# Exploring a minibinder's interface with an S1 peptidase

The starting design is a helical minibinder of 80 residues, modelled against a patch made mostly of loops on Peptidase S1 from Alphaproteobacteria.

Target sequence: MALVAGPAGAQNINNDPIYATVNLSAGFDNDPYTVDLSSGGSNAASELGSPCSGYIATSPDVRLVYDAGSLPLIISVNSKADTTLVVNAPDGRWYCDDDGGNGNNPSVRFNSPRSGRYEVWVGTYGSGEMHSATLNISELYSQ

Starting binder sequence: QSALARYLGEVDEETYELLEKIASPGTTIATAREAMAKAKELMPEFFGFLEFNGDEENDRKAFEALRLMAAKMLRFLEAQ

Here is the predicted structure of the unmutated complex.
Amino acid sequence: MALVAGPAGAQNINNDPIYATVNLSAGFDNDPYTVDLSSGGSNAASELGSPCSGYIATSPDVRLVYDAGSLPLIISVNSKADTTLVVNAPDGRWYCDDDGGNGNNPSVRFNSPRSGRYEVWVGTYGSGEMHSATLNISELYSQ
Amino acid sequence: QSALARYLGEVDEETYELLEKIASPGTTIATAREAMAKAKELMPEFFGFLEFNGDEENDRKAFEALRLMAAKMLRFLEAQ
């Protein structure tokens, strides 16, 4: 039986996340919720289309299962490295940002988030090198 | 370190009092219009996306978001 691999550079939302599955409901107390991880990977996020950038792993770094309410949902990254952020949201669409926060800290904001699964990748800008980073999940403001 | 921690560490008295007014149990959509406008002026990074536009469902959701955000900020400030 031949193993059917996805295309080179393909991200796979069906893979188990590398670092965490996070379950949150609107109004959660520990805001921001944080996950320490390493950025990077071998897949060019630009293949998803503009404005996606950087290099990410095949599997998502974090899976967020979110029960949405009336608050926004903001996913952001803090790192000394120049990181990028790629999110597949419950609507199946890709959302990306490499400078939505101050400086090099990417942010993706959903003003009216849907409930469901958000698959999150933290990439490295310019190369696939792995760098320490913190993923932040917030209903108030980006990091 | 979150943007929230950096921002809220230096909230002045005017802004703190506004958050308390917004979170007060007596606040209604009708009485919240001025408070929302002031919140958007003082803290646009947090409240700038909110708008009352006359649609009943939109305005109810915006009011809920306004109050929930203020309450979460107050809990954060009081825990410091």
């Amino acid at each position: 039986m031949a193993l059917v691999a996805g295309p080179a550079g393909a991200q796979n939302i069906n893979n188990d996340p590398i670092y965490a599955t996070v379950n949150l409901s609107a109004g959660f107390d520990n805001d921001p919720y944080t996950v320490d991880l390493s950025s990077g990977g071998s897949n060019a996020a630009s293949e998803l289309g503009s404005p996606c950038s950087g290099y990410i792993a095949t599997s998502p770094d974090v899976r967020l299962v979110y029960d949405a309410g009336s608050l926004p949902l903001i996913i952001s990254v803090n790192s000394k490295a120049d990181t990028t952020l790629v999110v597949n949201a419950p609507d199946g669409r890709w959302y990306c940002d490499d400078d939505g926060g101050n400086g090099n800290n990417p942010s993706v904001r959903f003003n009216s988030p849907r409930s469901g699964r958000y698959e999150v990748w933290v990439g490295t800008y310019g190369s696939g090198e792995m760098h320490s980073a913190t993923l932040n999940i917030s209903e108030l403001y980006s990091q | 370190q979150s943007a929230l921690a950096r921002y809220l560490g230096e909230v002045d008295e005017e802004t703190y009092e506004l958050l308390e007014k917004i979170a007060s149990p007596g606040t209604t959509i009708a009485t919240a219009r001025e408070a929302m406008a002031k919140a958007k002026e003082l803290m646009p990074e947090f409240f700038g996306f909110l708008e009352f536009n006359g649609d009943e469902e939109n305005d109810r959701k915006a009011f809920e978001a306004l109050r929930l955000m203020a309450a979460k900020m107050l809990r954060f400030l009081e825990a410091q």

All structures and binding effects here come from computation rather than measurement.

Near the binder's N-terminus, S2 rests on target P32, A3 meets target Y141 and forms a backbone hydrogen bond to Q143, and L4 lies against target L140. From binder helix 4, E45 touches target Y141, while F46 covers target L140 and Y141. Binder F49, in the following loop, sits on target P72.

Along binder helix 5, E64 hydrogen-bonds to target S70, L68 touches target L71, and M69 spans target L71 and L140. Farther along, binder K72 forms salt bridges with target D31 and E139, and binder R75 pairs with target D29.

Each mutant is built on the running best and compared with it. Substitutions always refer to the binder.

## F49D

What happens when aspartate replaces the loop phenylalanine at position 49? F49D is predicted to weaken binding. The original ring lies on target P72, whereas the mutant cannot be placed on the target with confidence. A short, charged side chain is probably a poor partner for proline's nonpolar ring. The starting design remains the running best.

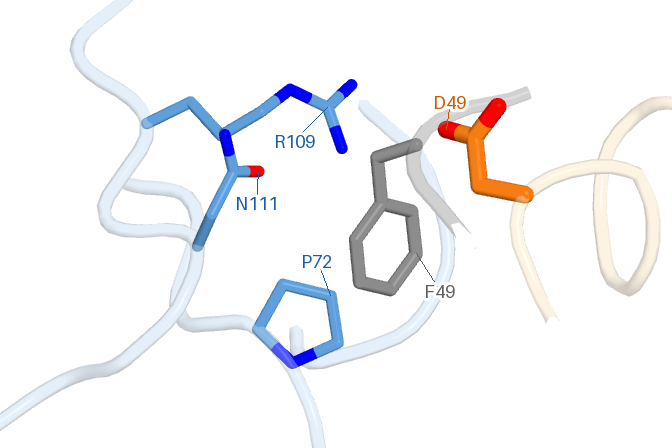
F49D is shown with the old side chain in gray, the new one in orange, and target P72, R109 and N111 in blue. Only one of the repeated predictions is pictured each time, with dashes for its possible hydrogen bonds; the discussion ignores those that don't recur across predictions.

## Y7R

How does arginine compare with tyrosine at position 7 in helix 1? Y7R is predicted to strengthen binding greatly, and it becomes the running best. The tyrosine has no consistent contact with the target, but arginine lies against target Y141, and binder L4 now reaches that ring too. Arginine's long chain and flat, positive tip suit aromatic surfaces, which may explain the gain.

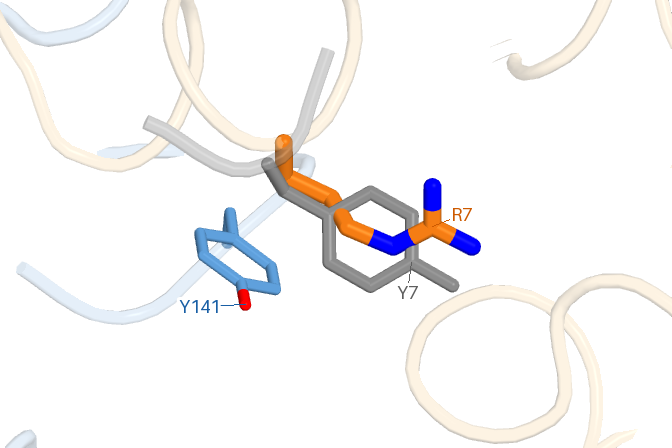
Y7R is shown beside target Y141.

## F49W

Does a larger aromatic ring at position 49 make a difference? F49W is predicted to be neutral. In the running best, phenylalanine touches target P72 and N111, and tryptophan keeps the same partners. The site seems to accept extra bulk without rewarding it, so F49 stays.

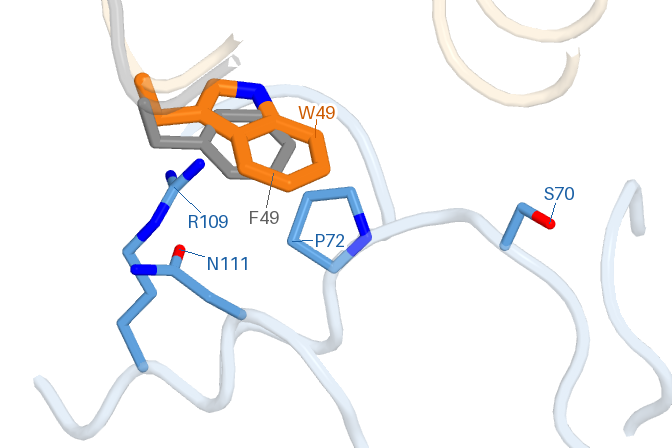
F49W appears with target S70, P72, R109 and N111.

## R7H

What follows if histidine takes over position 7? R7H scores below the running best, and arginine is kept. Histidine still touches target Y141, but the backbone hydrogen bond between binder A3 and target Q143 disappears. Perhaps the shorter side chain reaches the ring only at some cost to the seating of the binder's N-terminus.

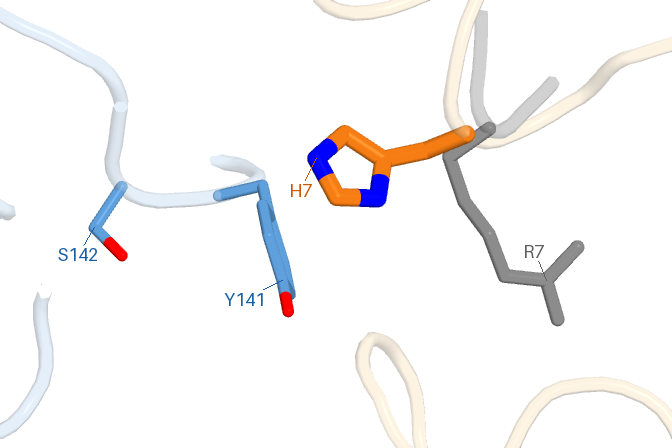
R7H is drawn near target Y141 and S142.

## K72Y

How does the binder fare with tyrosine in place of lysine 72 in helix 5? K72Y is far less likely to bind, by the model, and is dropped. Besides its salt bridges to target D31 and E139, lysine hydrogen-bonds to the backbone of target F28 and fits against G27, D31 and L140. The mutant has no reliable binding position, plausibly because a bulky, neutral ring cannot replace a positive charge between acidic side chains.

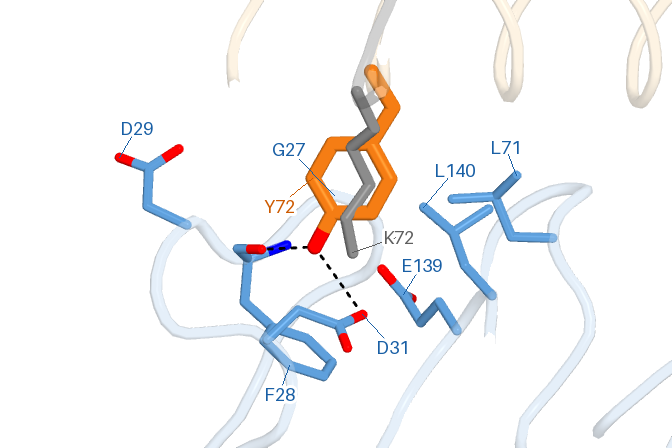
K72Y is shown among target G27, F28, D29, D31, L71, E139 and L140.

## K61N

And if the lysine at position 61 becomes asparagine? K61N scores about level with the running best and is not carried forward. Either side chain on this part of helix 5 only grazes target S70. Unlike binder K72, this lysine has no salt bridge with the target to lose.

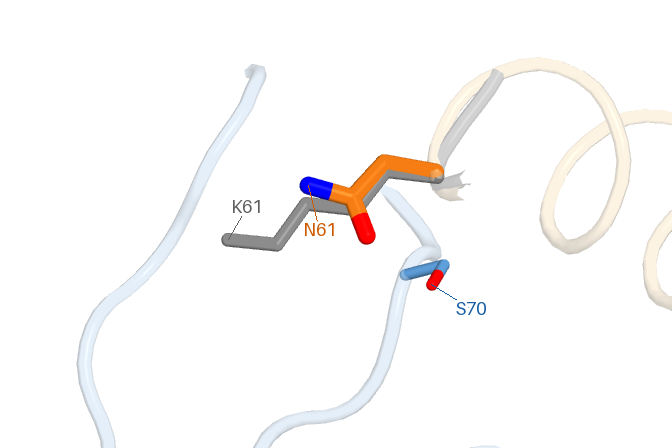
K61N appears next to target S70.

## L68A

What comes of trimming leucine 68 in helix 5 to alanine? L68A is predicted to be beneficial and joins Y7R in the running best. Alanine keeps the contact with target L71. Elsewhere, binder M69 gains target P72 and binder L4 gains target D31, while target S70 loses its hydrogen bond from binder E64 and its close contact with binder A65. The smaller side chain may let the helix settle a little differently, trading contacts at the edge for a closer central fit.

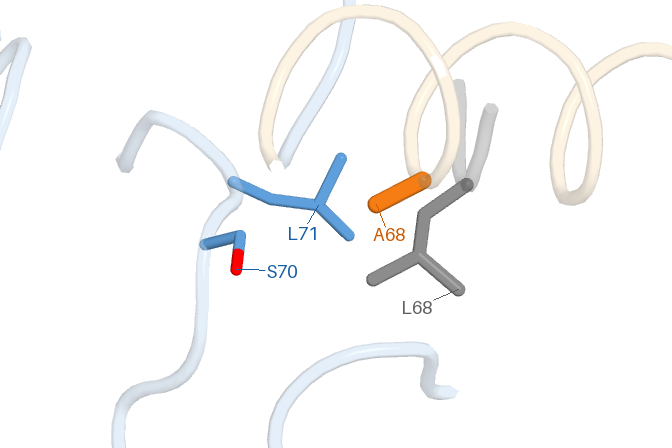
L68A is drawn with target S70 and L71.

## A65K

What does a lysine at position 65, one helical turn earlier, do? A65K is predicted to be deleterious, so alanine stays. Alanine only skims target S70, whereas lysine reaches target S112 and hydrogen-bonds to it. The contacts do not explain the decline, and they show that an added hydrogen bond need not improve a design.

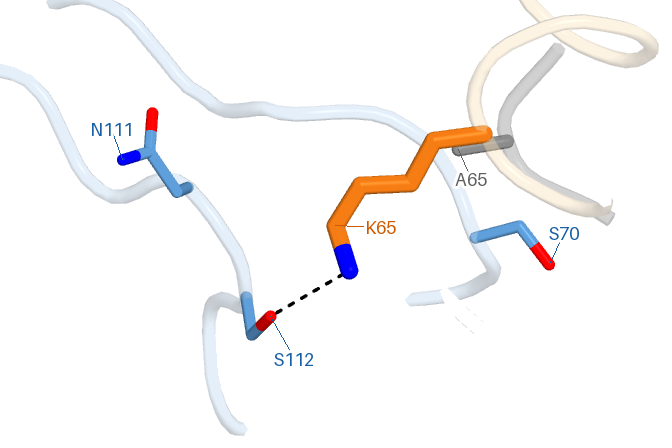
A65K is shown with target S70, N111 and S112.

## L4R

How does arginine fare at position 4 of helix 1? L4R scores far below the running best and is set aside. Leucine nestles against target D31, L140 and Y141, but with arginine the binder shifts and the new side chain merely brushes target N78. Binder F76 picks up target D31 and L140, while binder S2, A3 and M69 lose target P32, Y141 and L140, respectively. The original arrangement probably cannot house a long, charged group in leucine's place.

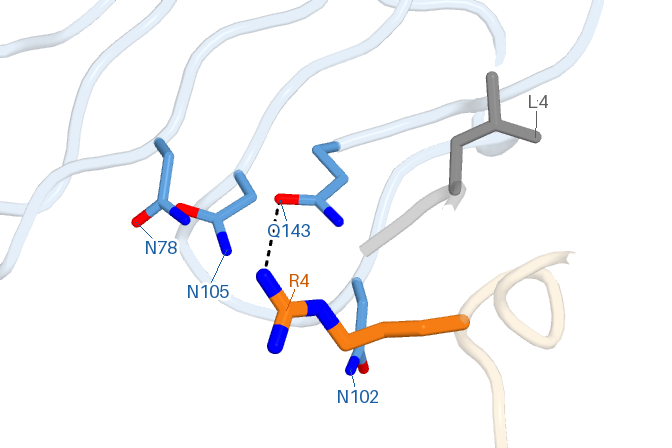
L4R is shown with the old binder laid onto the new pose, near target N78, N102, N105 and Q143.

## M69F

What if methionine 69 in helix 5 becomes phenylalanine, another hydrophobic residue? M69F is predicted to weaken binding sharply and is not kept. Methionine fits among target L71, P72 and L140, while the mutant yields no dependable complex. A flexible, unbranched chain may follow the shape of this space in a way that a rigid ring cannot.

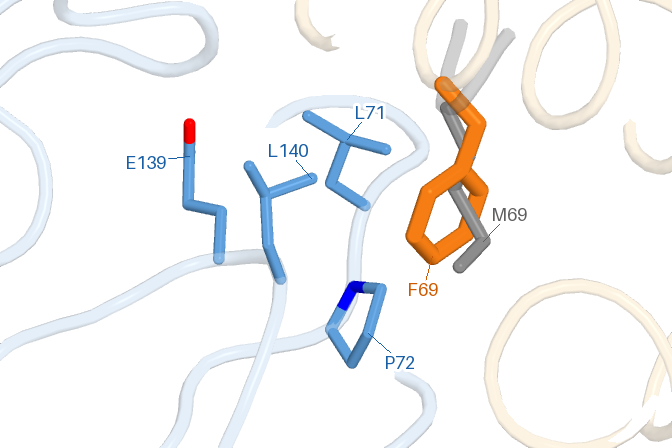
M69F appears among target L71, P72, E139 and L140.

## E64T

Does it matter whether position 64 in helix 5 holds glutamate or threonine? E64T is predicted to be neutral, and E64 remains. Since L68A, the glutamate makes only glancing contact with target S70. Threonine sits more closely against that serine, but closer contact here seems to count for little.

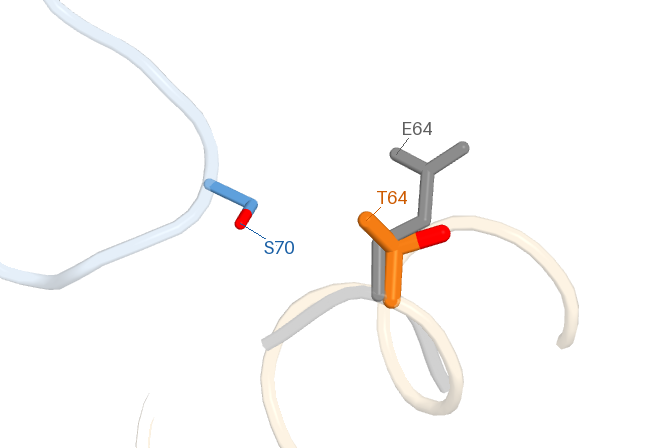
E64T is drawn beside target S70.

## K72L

How does leucine compare with lysine at position 72? K72L is predicted to be strongly deleterious, so lysine is retained. Leucine can supply neither the salt bridges to target D31 and E139 nor the hydrogen bond to the target F28 backbone, and the mutant's placement is uncertain. Together with K72Y, this suggests that nonpolar bulk cannot stand in for lysine's charged tip.

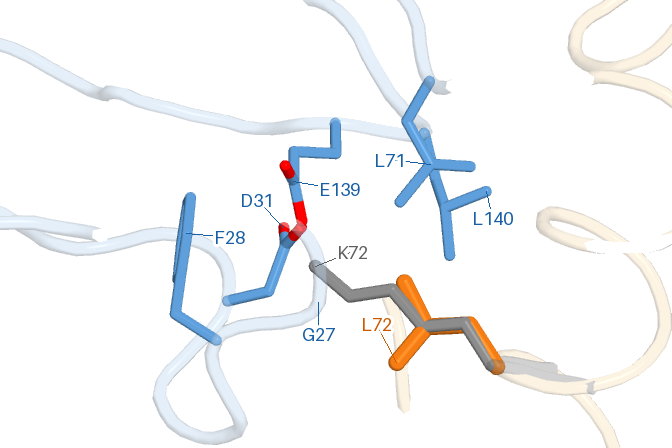
K72L is shown with target G27, F28, D31, L71, E139 and L140.

## S2V

What is the effect of valine at position 2, in the N-terminal loop? By the model, S2V is much less likely to bind, and serine stays. Serine rests on target P32, but valine finds no lasting partner, and binder L4 loses its contact with target D31. The branched side chain may disturb the start of helix 1, though these changes hardly account for so large an effect.

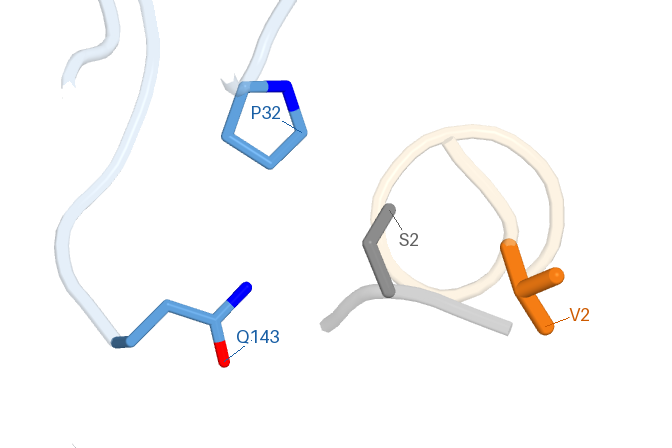
S2V appears with target P32 and Q143.

## F76M

What happens when methionine replaces phenylalanine 76, late in helix 5? F76M scores above the running best and is carried forward with Y7R and L68A. The ring scarcely reaches target D31, whereas methionine settles against it. Since methionine offers the aspartate no complementary charge, the benefit more likely comes from a flexible chain fitting the local shape.

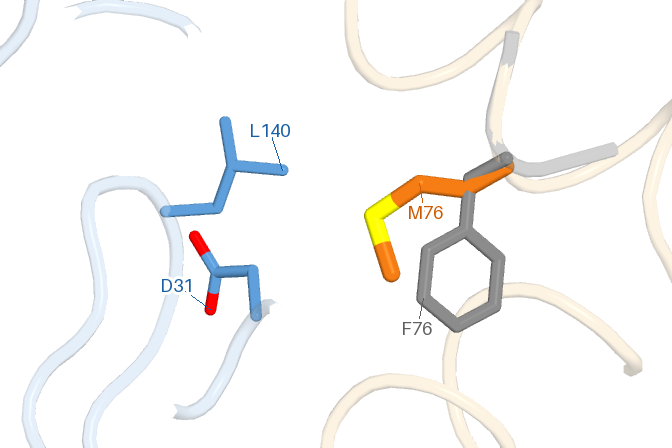
F76M is drawn near target D31 and L140.

## F46R

How does the design respond to arginine at position 46 in helix 4? F46R is predicted to weaken binding greatly and is discarded. Phenylalanine covers target L140 and Y141, while arginine makes only faint contact with L140. Binder S2 also loses target P32, and binder A3 loses both target Y141 and its hydrogen bond to Q143. The ring appears to provide nonpolar packing that also helps keep the N-terminus in position.

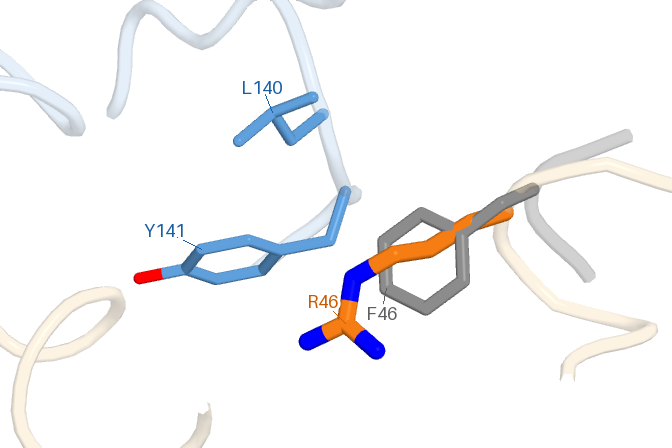
F46R is shown beside target L140 and Y141.

## R7N

What does a small, neutral amide do at position 7? R7N scores far below the running best, which keeps its arginine. Asparagine still touches target Y141, and binder L4 gains a backbone hydrogen bond to that residue. However, binder S2 leaves target P32, and binder A3 loses target Y141 and its hydrogen bond to Q143. As with histidine, a shorter side chain seems unable to meet the ring while leaving the N-terminus seated.

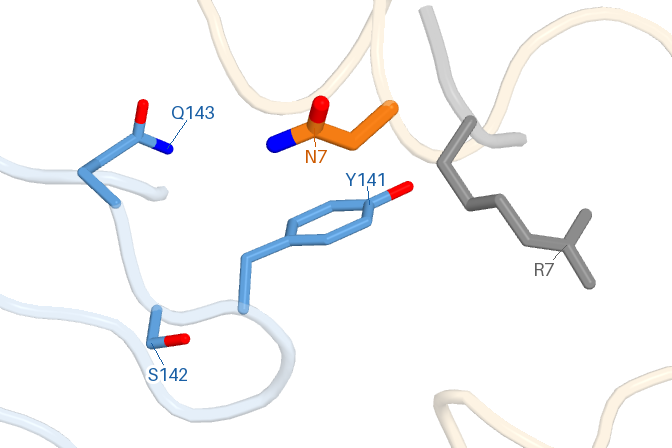
R7N appears with target Y141, S142 and Q143.

## R75L

What if leucine replaces arginine 75 in helix 5? R75L is predicted to be deleterious and is not adopted. Arginine forms a salt bridge with target D29 and a hydrogen bond to the backbone of target G27, while leucine makes no persistent contact. Losing those polar links is the likely cause, although the penalty is smaller than for the substitutions at binder K72.

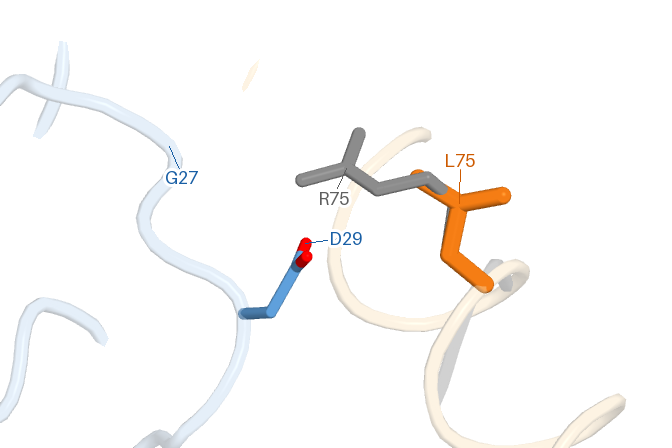
R75L is drawn with target G27 and D29.

## M69R

How does arginine compare with methionine at position 69? M69R is far less likely to bind, by the model, and methionine stays. The original side chain lies among target L71, P72 and L140, and the mutant has no trustworthy bound arrangement. Arginine is flexible too, but burying its charge among these nonpolar residues is probably costly. Taken with M69F, this suggests that both shape and hydrophobicity matter here.

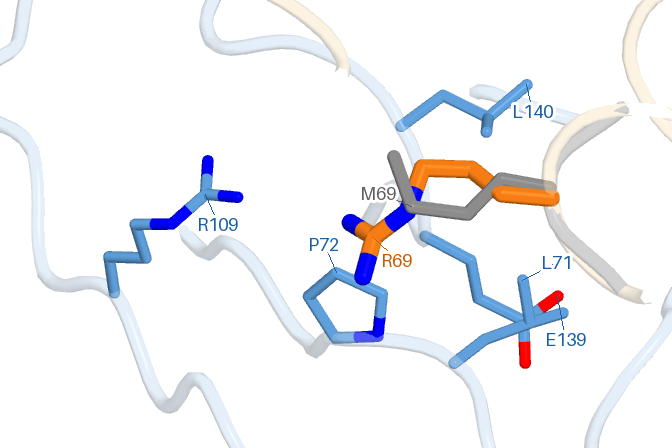
M69R is laid onto the earlier design's pose, with target L71, P72, R109, E139 and L140.

## Y7R+L68A+F76M

The best design overall carries Y7R+L68A+F76M. It scores far above the starting design, and its interface is predicted with confidence.

Final binder sequence: QSALARRLGEVDEETYELLEKIASPGTTIATAREAMAKAKELMPEFFGFLEFNGDEENDRKAFEALRAMAAKMLRMLEAQ

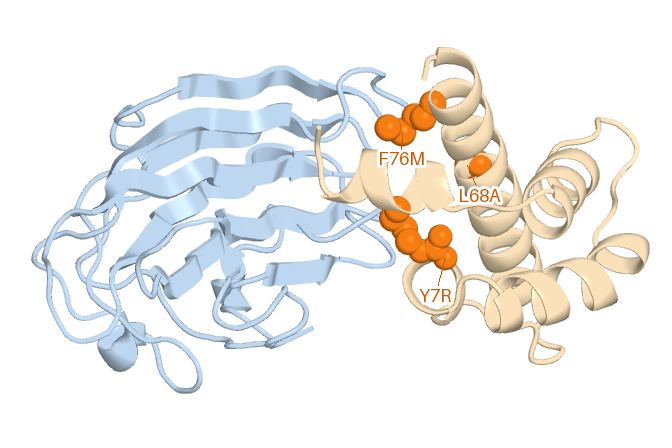
The whole final complex shows the target in pale blue, the binder in pale orange, and the side chains of Y7R+L68A+F76M as orange spheres.

## What this target wants from a binder

The predictions favor well-fitted nonpolar side chains over target L71, P72, L140 and Y141. In this binder, that means leucine at position 4, phenylalanine at 46, a flexible methionine at 69, and phenylalanine or tryptophan at 49. The charged replacements tried at these positions are all predicted to weaken binding, as is a rigid ring at 69.

Positive charge is favored where it has a suitable partner: binder K72 between target D31 and E139, binder R75 beside target D29, and binder R7 against target Y141. The predictions argue against neutral replacements at these positions, and also against adding lysine at binder position 65.

Around these anchors, the model prefers a small alanine at binder position 68, a pliable methionine at 76, and serine over valine at 2. The substitutions tried at binder positions 61 and 64, near target S70, make little difference. Overall, the predictions favor refining the fit while keeping the binder's N-terminus seated against target P32, Y141 and Q143.